Substitutions in a nanobody against a Flavobacteriaceae internalin

Target, internalin (possibly a single domain): MVIDYPLYFTPNSDGYNDTWNIYSIDTQPDAIIYIFDRYGRLLKQLNPKGKGWDGTYNGNLMPTNDYWFTVEYREPKTNERKIMKAHFTLKR

Starting nanobody: QLQLVESGGGLVQAGGSMRLSCAASRNIANYFMGWHRQAPGKQRELVAKIYQYFTVYADSVKGRFTISRDNTKNTVYLQMNSLKVEDTAVYYCAADDIFTDDYYWGQGTQVTVSS

Backbone model:
Amino acid sequence: MVIDYPLYFTPNSDGYNDTWNIYSIDTQPDAIIYIFDRYGRLLKQLNPKGKGWDGTYNGNLMPTNDYWFTVEYREPKTNERKIMKAHFTLKR
Amino acid sequence: QLQLVESGGGLVQAGGSMRLSCAASRNIANYFMGWHRQAPGKQRELVAKIYQYFTVYADSVKGRFTISRDNTKNTVYLQMNSLKVEDTAVYYCAADDIFTDDYYWGQGTQVTVSS
């Protein structure tokens, strides 16, 4: 399984790219997604079937920066648990 | 490069308590730390994990087990109360570096719960 995700998003309430989630992750309802800032602070746990991350933490807008995620999932063919880690840009 | 050494396992009667420790060879602040267990003939399963102030527990241990950490000692603990025979397993400490592909396991410690 290839994990594909947006390299950036623009949470400015224009109806386009306002949230971030992994593409097609709703086919993996048991997947576990965490979002971190560059200092390792855990910002959000995403629901695979949810609307994604809106770029806020405790009601505050997170700044333009790179953010990291981890996704734990099961490889469909082998049922092996795997973890992928990468980053993306929140752009305001 | 990160070494994990579990201790505290042994034999305990059902209904009893036991605390496991996992000593890390260096700072664990940016690791997702966890306890997993594997009973004979079964797949290894997550028991609990902790990152900063965030904790996750398997449903089978909620209310009975508590994960905690002491960053000054680079140590993670699993307090196990109200133990049941089905808790019998080898318990493994795990460390997942949230920024890299590094993932580390300890050698495991046997927990045996007798009726």

The site comprises target strands bearing Y34, F36, W68, E72 and I83 to K85, plus the loop from D37 to L42. The nanobody's CDR1 meets Y34, CDR2 lies across Y34, F36 and the loop and pairs with E72, and CDR3 reaches from the loop to K85.

All structures and binding outcomes here are computed, not measured. Numbering is sequential along each chain and follows no antibody scheme. Each mutant is made from, and compared with, the incumbent, the best design so far. Substitutions are always in the nanobody.

1. Problem: Which direction does binding move with D96T? Solution: Sharply downward, by prediction. D96 in CDR3 forms a salt bridge with target K85, and the mutant cannot be docked reliably. Neutral threonine probably fails to replace that charge pairing.

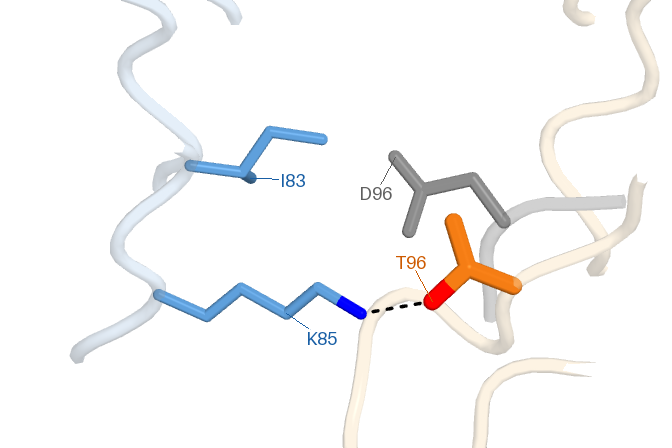
D96T beside target I83 and K85, with the old side chain gray, the new one orange and target residues blue. Only one of the repeated predictions is pictured each time, with dashes for its possible hydrogen bonds; only those that persist from model to model count as bonds in the text.

2. Problem: Would you keep F99N or drop it? Solution: Drop it; predicted binding suffers badly. F99 in CDR3 rests against target G40 and W68. Small, polar asparagine likely cannot cover that surface, and the nanobody's placement becomes uncertain.

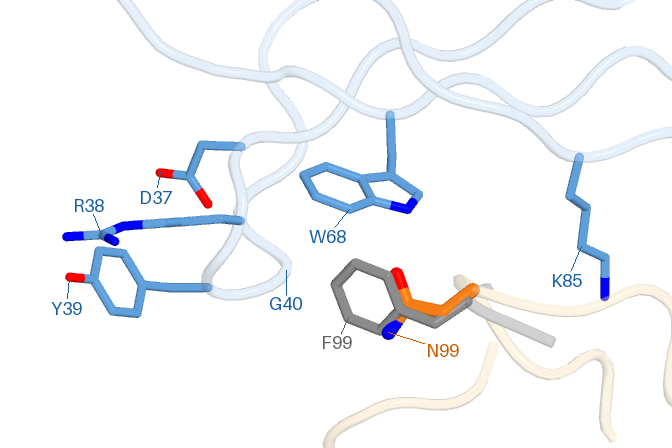
F99N overlaid on the incumbent's pose, near target G40 and W68.

3. Problem: Can V56Q be regarded as beneficial? Solution: No, it is predicted to be highly detrimental. V56 in CDR2 only grazes target Y34, yet the mutant has no dependable binding mode. So slight a contact does not explain the loss.

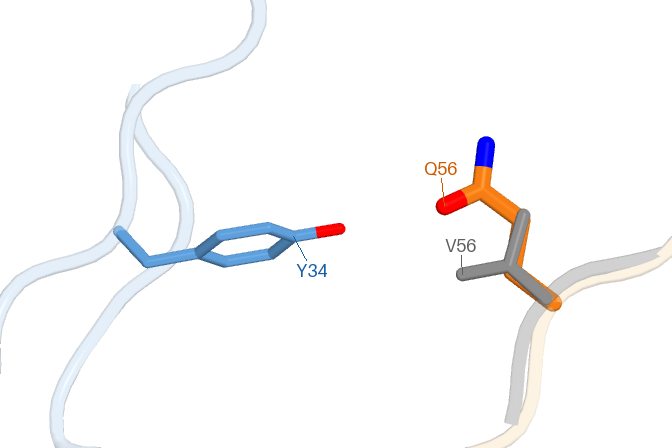
V56Q overlaid on the incumbent's pose, near target Y34.

4. Problem: Does binding survive F99D intact? Solution: No, modelled binding weakens greatly, and no convincing complex emerges. Aspartate removes the ring that meets target G40 and W68, and its charge is probably costly to bury there.

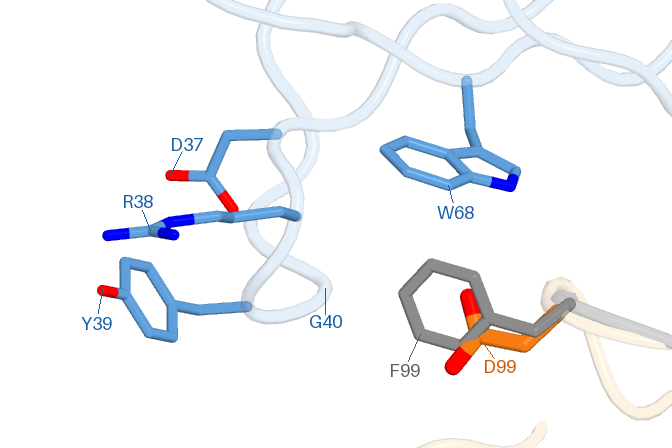
F99D overlaid on the incumbent's pose, near target D37 to G40 and W68.

5. Problem: How would you characterise the outcome of Y53L? Solution: Essentially unchanged predicted binding. Neither side chain at this CDR2 position touches the target consistently, which may explain the tolerance. The starting design remains the incumbent.

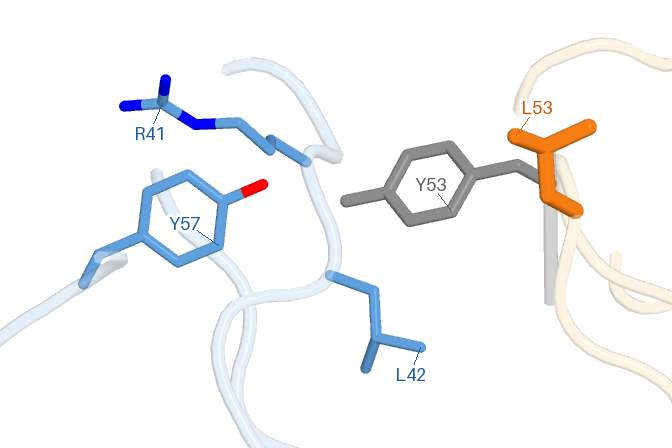
Y53L with target R41, L42 and Y57.

6. Problem: Which way does binding move with I98F? Solution: Far downward in the prediction. I98 in CDR3 nestles against target F36 and G40, whereas the mutant finds no clear seat. Phenylalanine is also hydrophobic but may be too bulky.

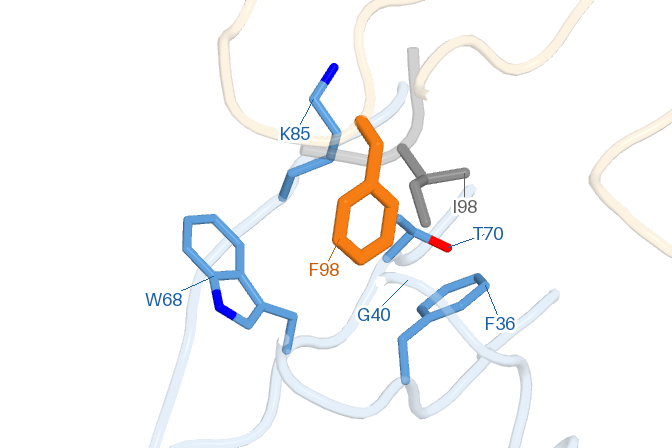
I98F with target F36, G40, W68, T70 and K85.

7. Problem: Would you keep F99I or drop it? Solution: Drop it; computed binding falls steeply, leaving the docking in doubt. Since hydrophobic isoleucine fails as the polar replacements do, the surface at target G40 and W68 seems to need a broad, flat ring.

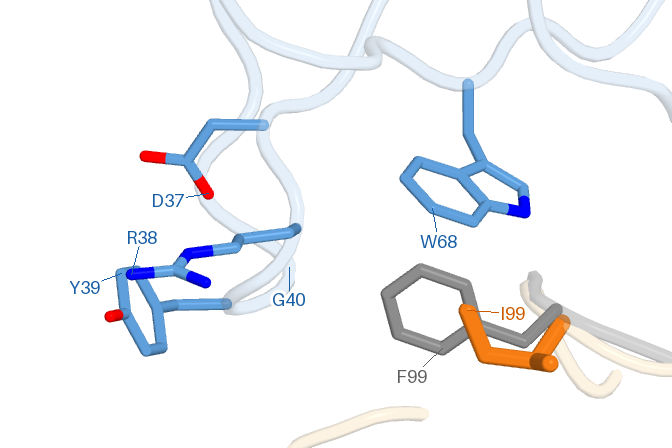
F99I overlaid on the incumbent's pose, near target G40 and W68.

8. Problem: Does D97S benefit engagement of the target? Solution: No, it is predicted to be inconsequential and is not retained. This CDR3 residue hydrogen-bonds to target K85 through its own backbone, which serine also does. Nanobody F99 gains contact with target R38, to no evident advantage.

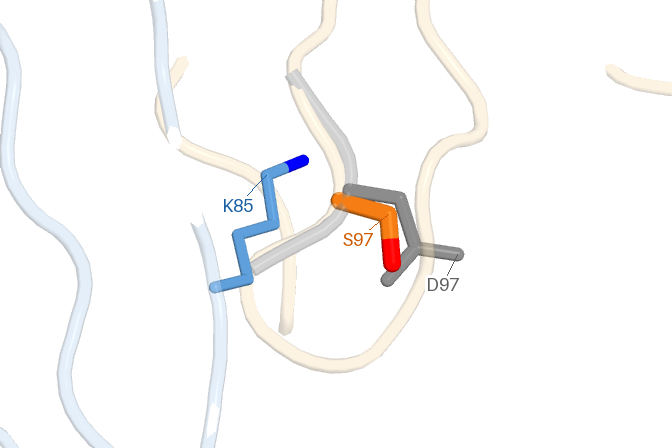
D97S beside target K85.

9. Problem: Does binding survive F54M intact? Solution: Yes, it is modelled as about equal. Flexible, nonpolar methionine preserves this CDR2 position's packing against target Y34 and L42. Nanobody Q52 also meets target R41, and nanobody Y53 hydrogen-bonds to the target's L42 backbone, but the incumbent stands.

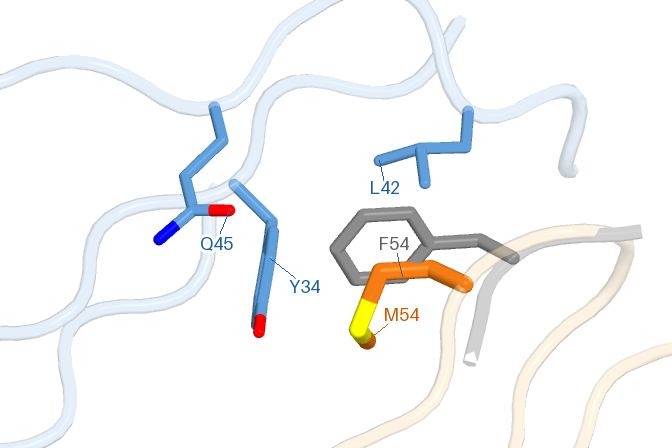
F54M with target Y34, L42 and Q45.

10. Problem: What is the binding outcome of Y51L? Solution: Severely impaired predicted binding. Y51 in CDR2 lies against target F36, G40 and L42 and hydrogen-bonds to the G40 backbone. Leucine has neither ring nor hydroxyl, plausibly why no trustworthy arrangement appears.

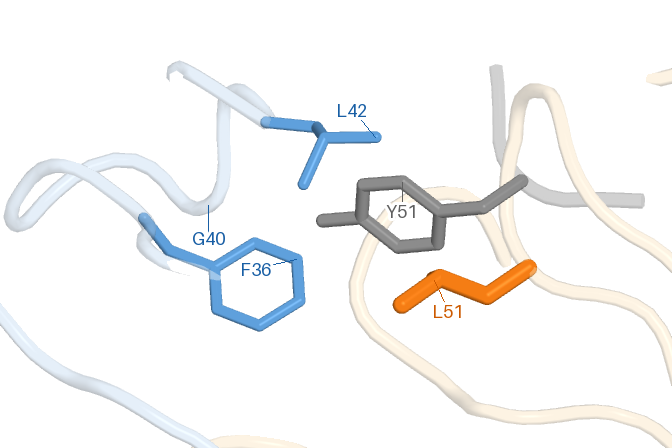
Y51L with target F36, G40 and L42.

11. Problem: Which direction does binding take with I98L? Solution: Steeply downward, as computed. The fit against target F36 and G40 gives way to an uncertain placement. Leucine matches isoleucine in size but branches differently, so shape appears to matter here.

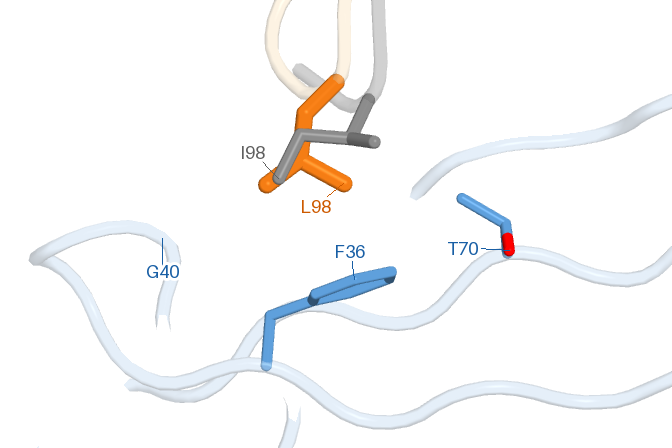
I98L with target F36, G40 and T70.

12. Problem: Would you keep D102E or drop it? Solution: Either way; predicted binding hardly shifts, so D102 stays. Both acids merely brush target K85 from CDR3, and glutamate's extra reach adds no firm contact.

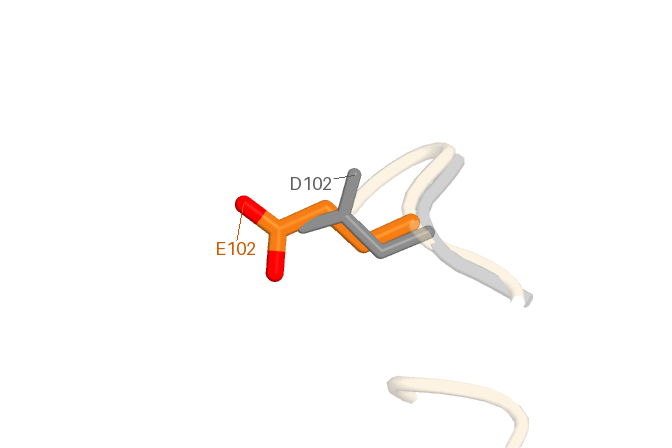
Close-up of D102E.

13. Problem: Can D101Y be regarded as beneficial? Solution: Yes, predicted binding improves, and this mutant becomes the incumbent. D101 in CDR3 scarcely reaches target K85, while tyrosine lies along I83, M84 and K85 and hydrogen-bonds to the K85 backbone. That fuller coverage of the strand likely explains the gain.

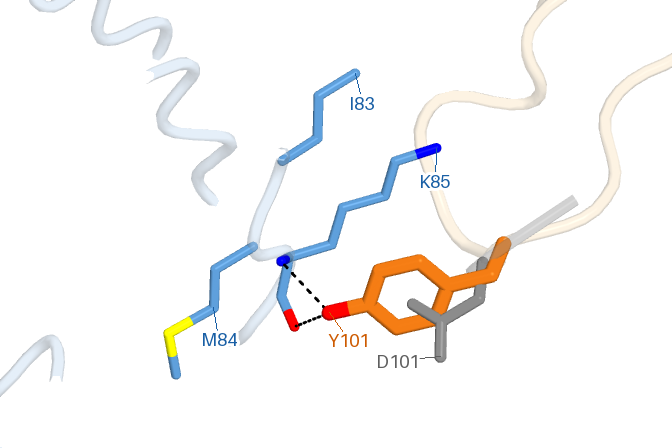
D101Y with target I83, M84 and K85.

14. Problem: Does binding survive F54Y intact? Solution: Yes, it is expected to stay about level, and F54 remains. Tyrosine keeps the contact with target L42 but loses that with Y34, suggesting that this ring's contact with Y34 is dispensable.

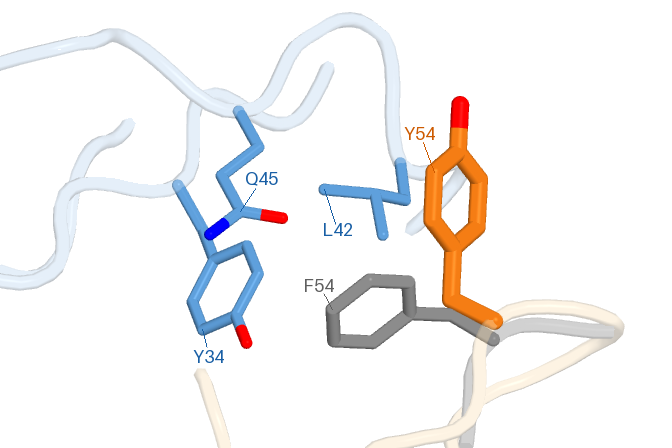
F54Y with target Y34, L42 and Q45.

15. Problem: How would you characterise F99I/T100N? Solution: Greatly impaired binding in the model, with no reliable docking. In the incumbent, F99 covers target G40 and W68, and the T100 backbone hydrogen-bonds to target K85. F99I alone is damaging in mutant 7 and could suffice here; the effect of T100N is unresolved.

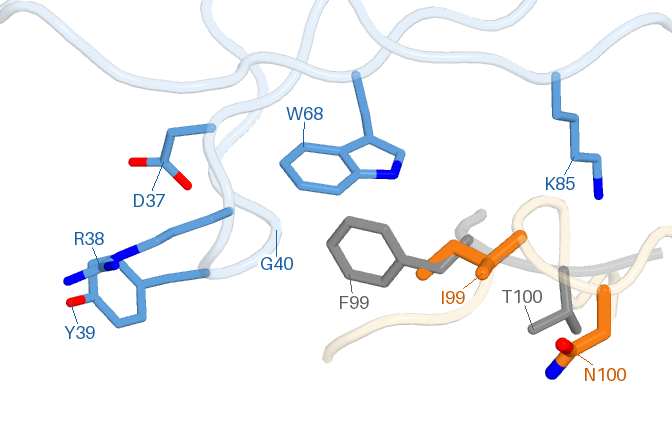
F99I/T100N overlaid on the incumbent's pose, near target G40, W68 and K85.

16. Problem: Which way does binding move with D97H? Solution: Upward, by prediction, so H97 joins Y101 in the incumbent. Its backbone hydrogen bond to target K85 is unchanged, so the contacts leave the gain unexplained. Losing the negative charge seems insufficient, since serine brings no improvement.

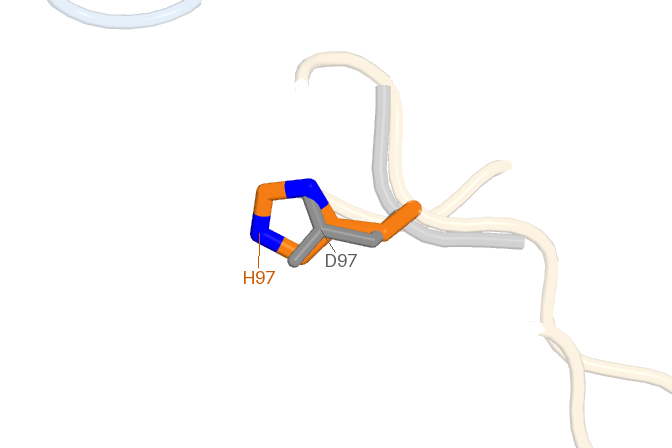
Close-up of D97H.

17. Problem: Would you keep F32W or drop it? Solution: Keep it; computed binding improves, making this the incumbent. F32 in CDR1 touches target Y34, while tryptophan spans both Y34 and L42. Its larger ring system probably buries more of this hydrophobic patch.

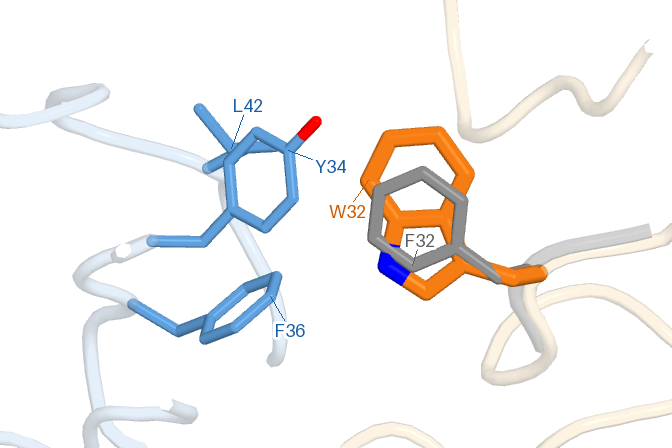
F32W with target Y34, F36 and L42.

18. Problem: Can W32F/F54A be regarded as beneficial? Solution: Yes, modelled binding improves, and both substitutions are kept. Position 32 gives up target L42 but retains Y34, position 54 switches from L42 to Y34, and nanobody Q52 gains contact with target R41. Only F54A separates this design from the lower-ranked mutant 16, so alanine appears helpful alongside F32, perhaps by letting CDR2 settle closer.

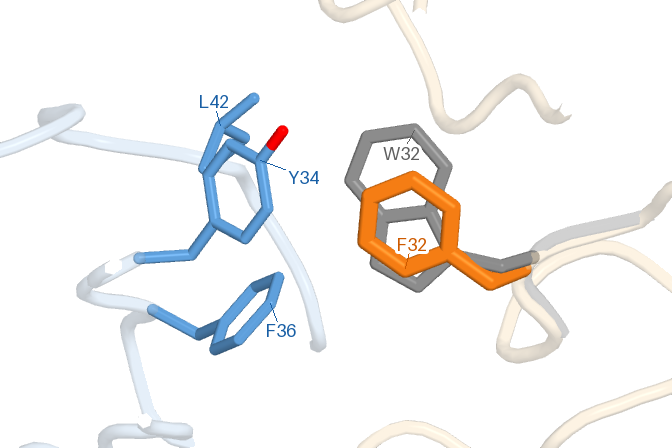
W32F with target Y34, F36 and L42.

The best design overall is mutant 18, carrying F54A/D97H/D101Y. Its interface is confidently modelled, and its predicted binding is far better than that of the start.

Final nanobody: QLQLVESGGGLVQAGGSMRLSCAASRNIANYFMGWHRQAPGKQRELVAKIYQYATVYADSVKGRFTISRDNTKNTVYLQMNSLKVEDTAVYYCAADHIFTYDYYWGQGTQVTVSS

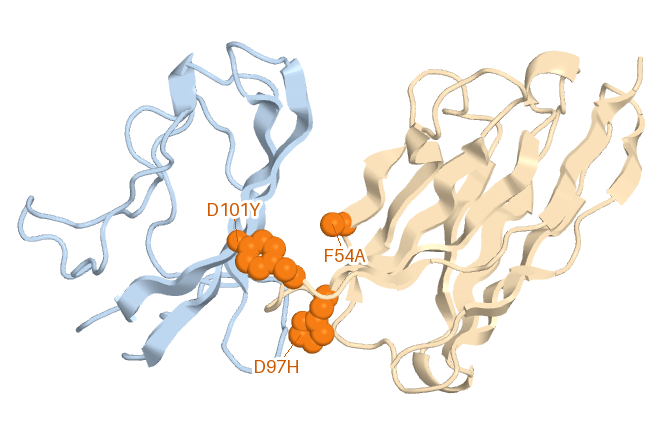
The final complex, with the target pale blue, the nanobody pale orange and side chains that differ from the start as orange spheres.

The predictions favor a binder that fits closely around target F36, G40 and W68, using tyrosine at 51, isoleucine at 98 and phenylalanine at 99. At target K85 they favor an acid at nanobody position 96, backbone hydrogen bonds from 97 and 100, and tyrosine at 101 lying against the strand. Histidine is the best residue tried at 97. Nanobody K49 keeps its salt bridge with target E72, and Q52 its hydrogen bonding to the target loop, though neither is tested by substitution.

Near target Y34 and L42 there is more freedom, with an aromatic residue at nanobody position 32 and alanine at 54 the preferred pairing. Positions 53 and 102 tolerate the replacements tried. The predictions argue against neutralising D96, removing the ring at 51 or 99, placing glutamine at 56, or reshaping I98, even to leucine.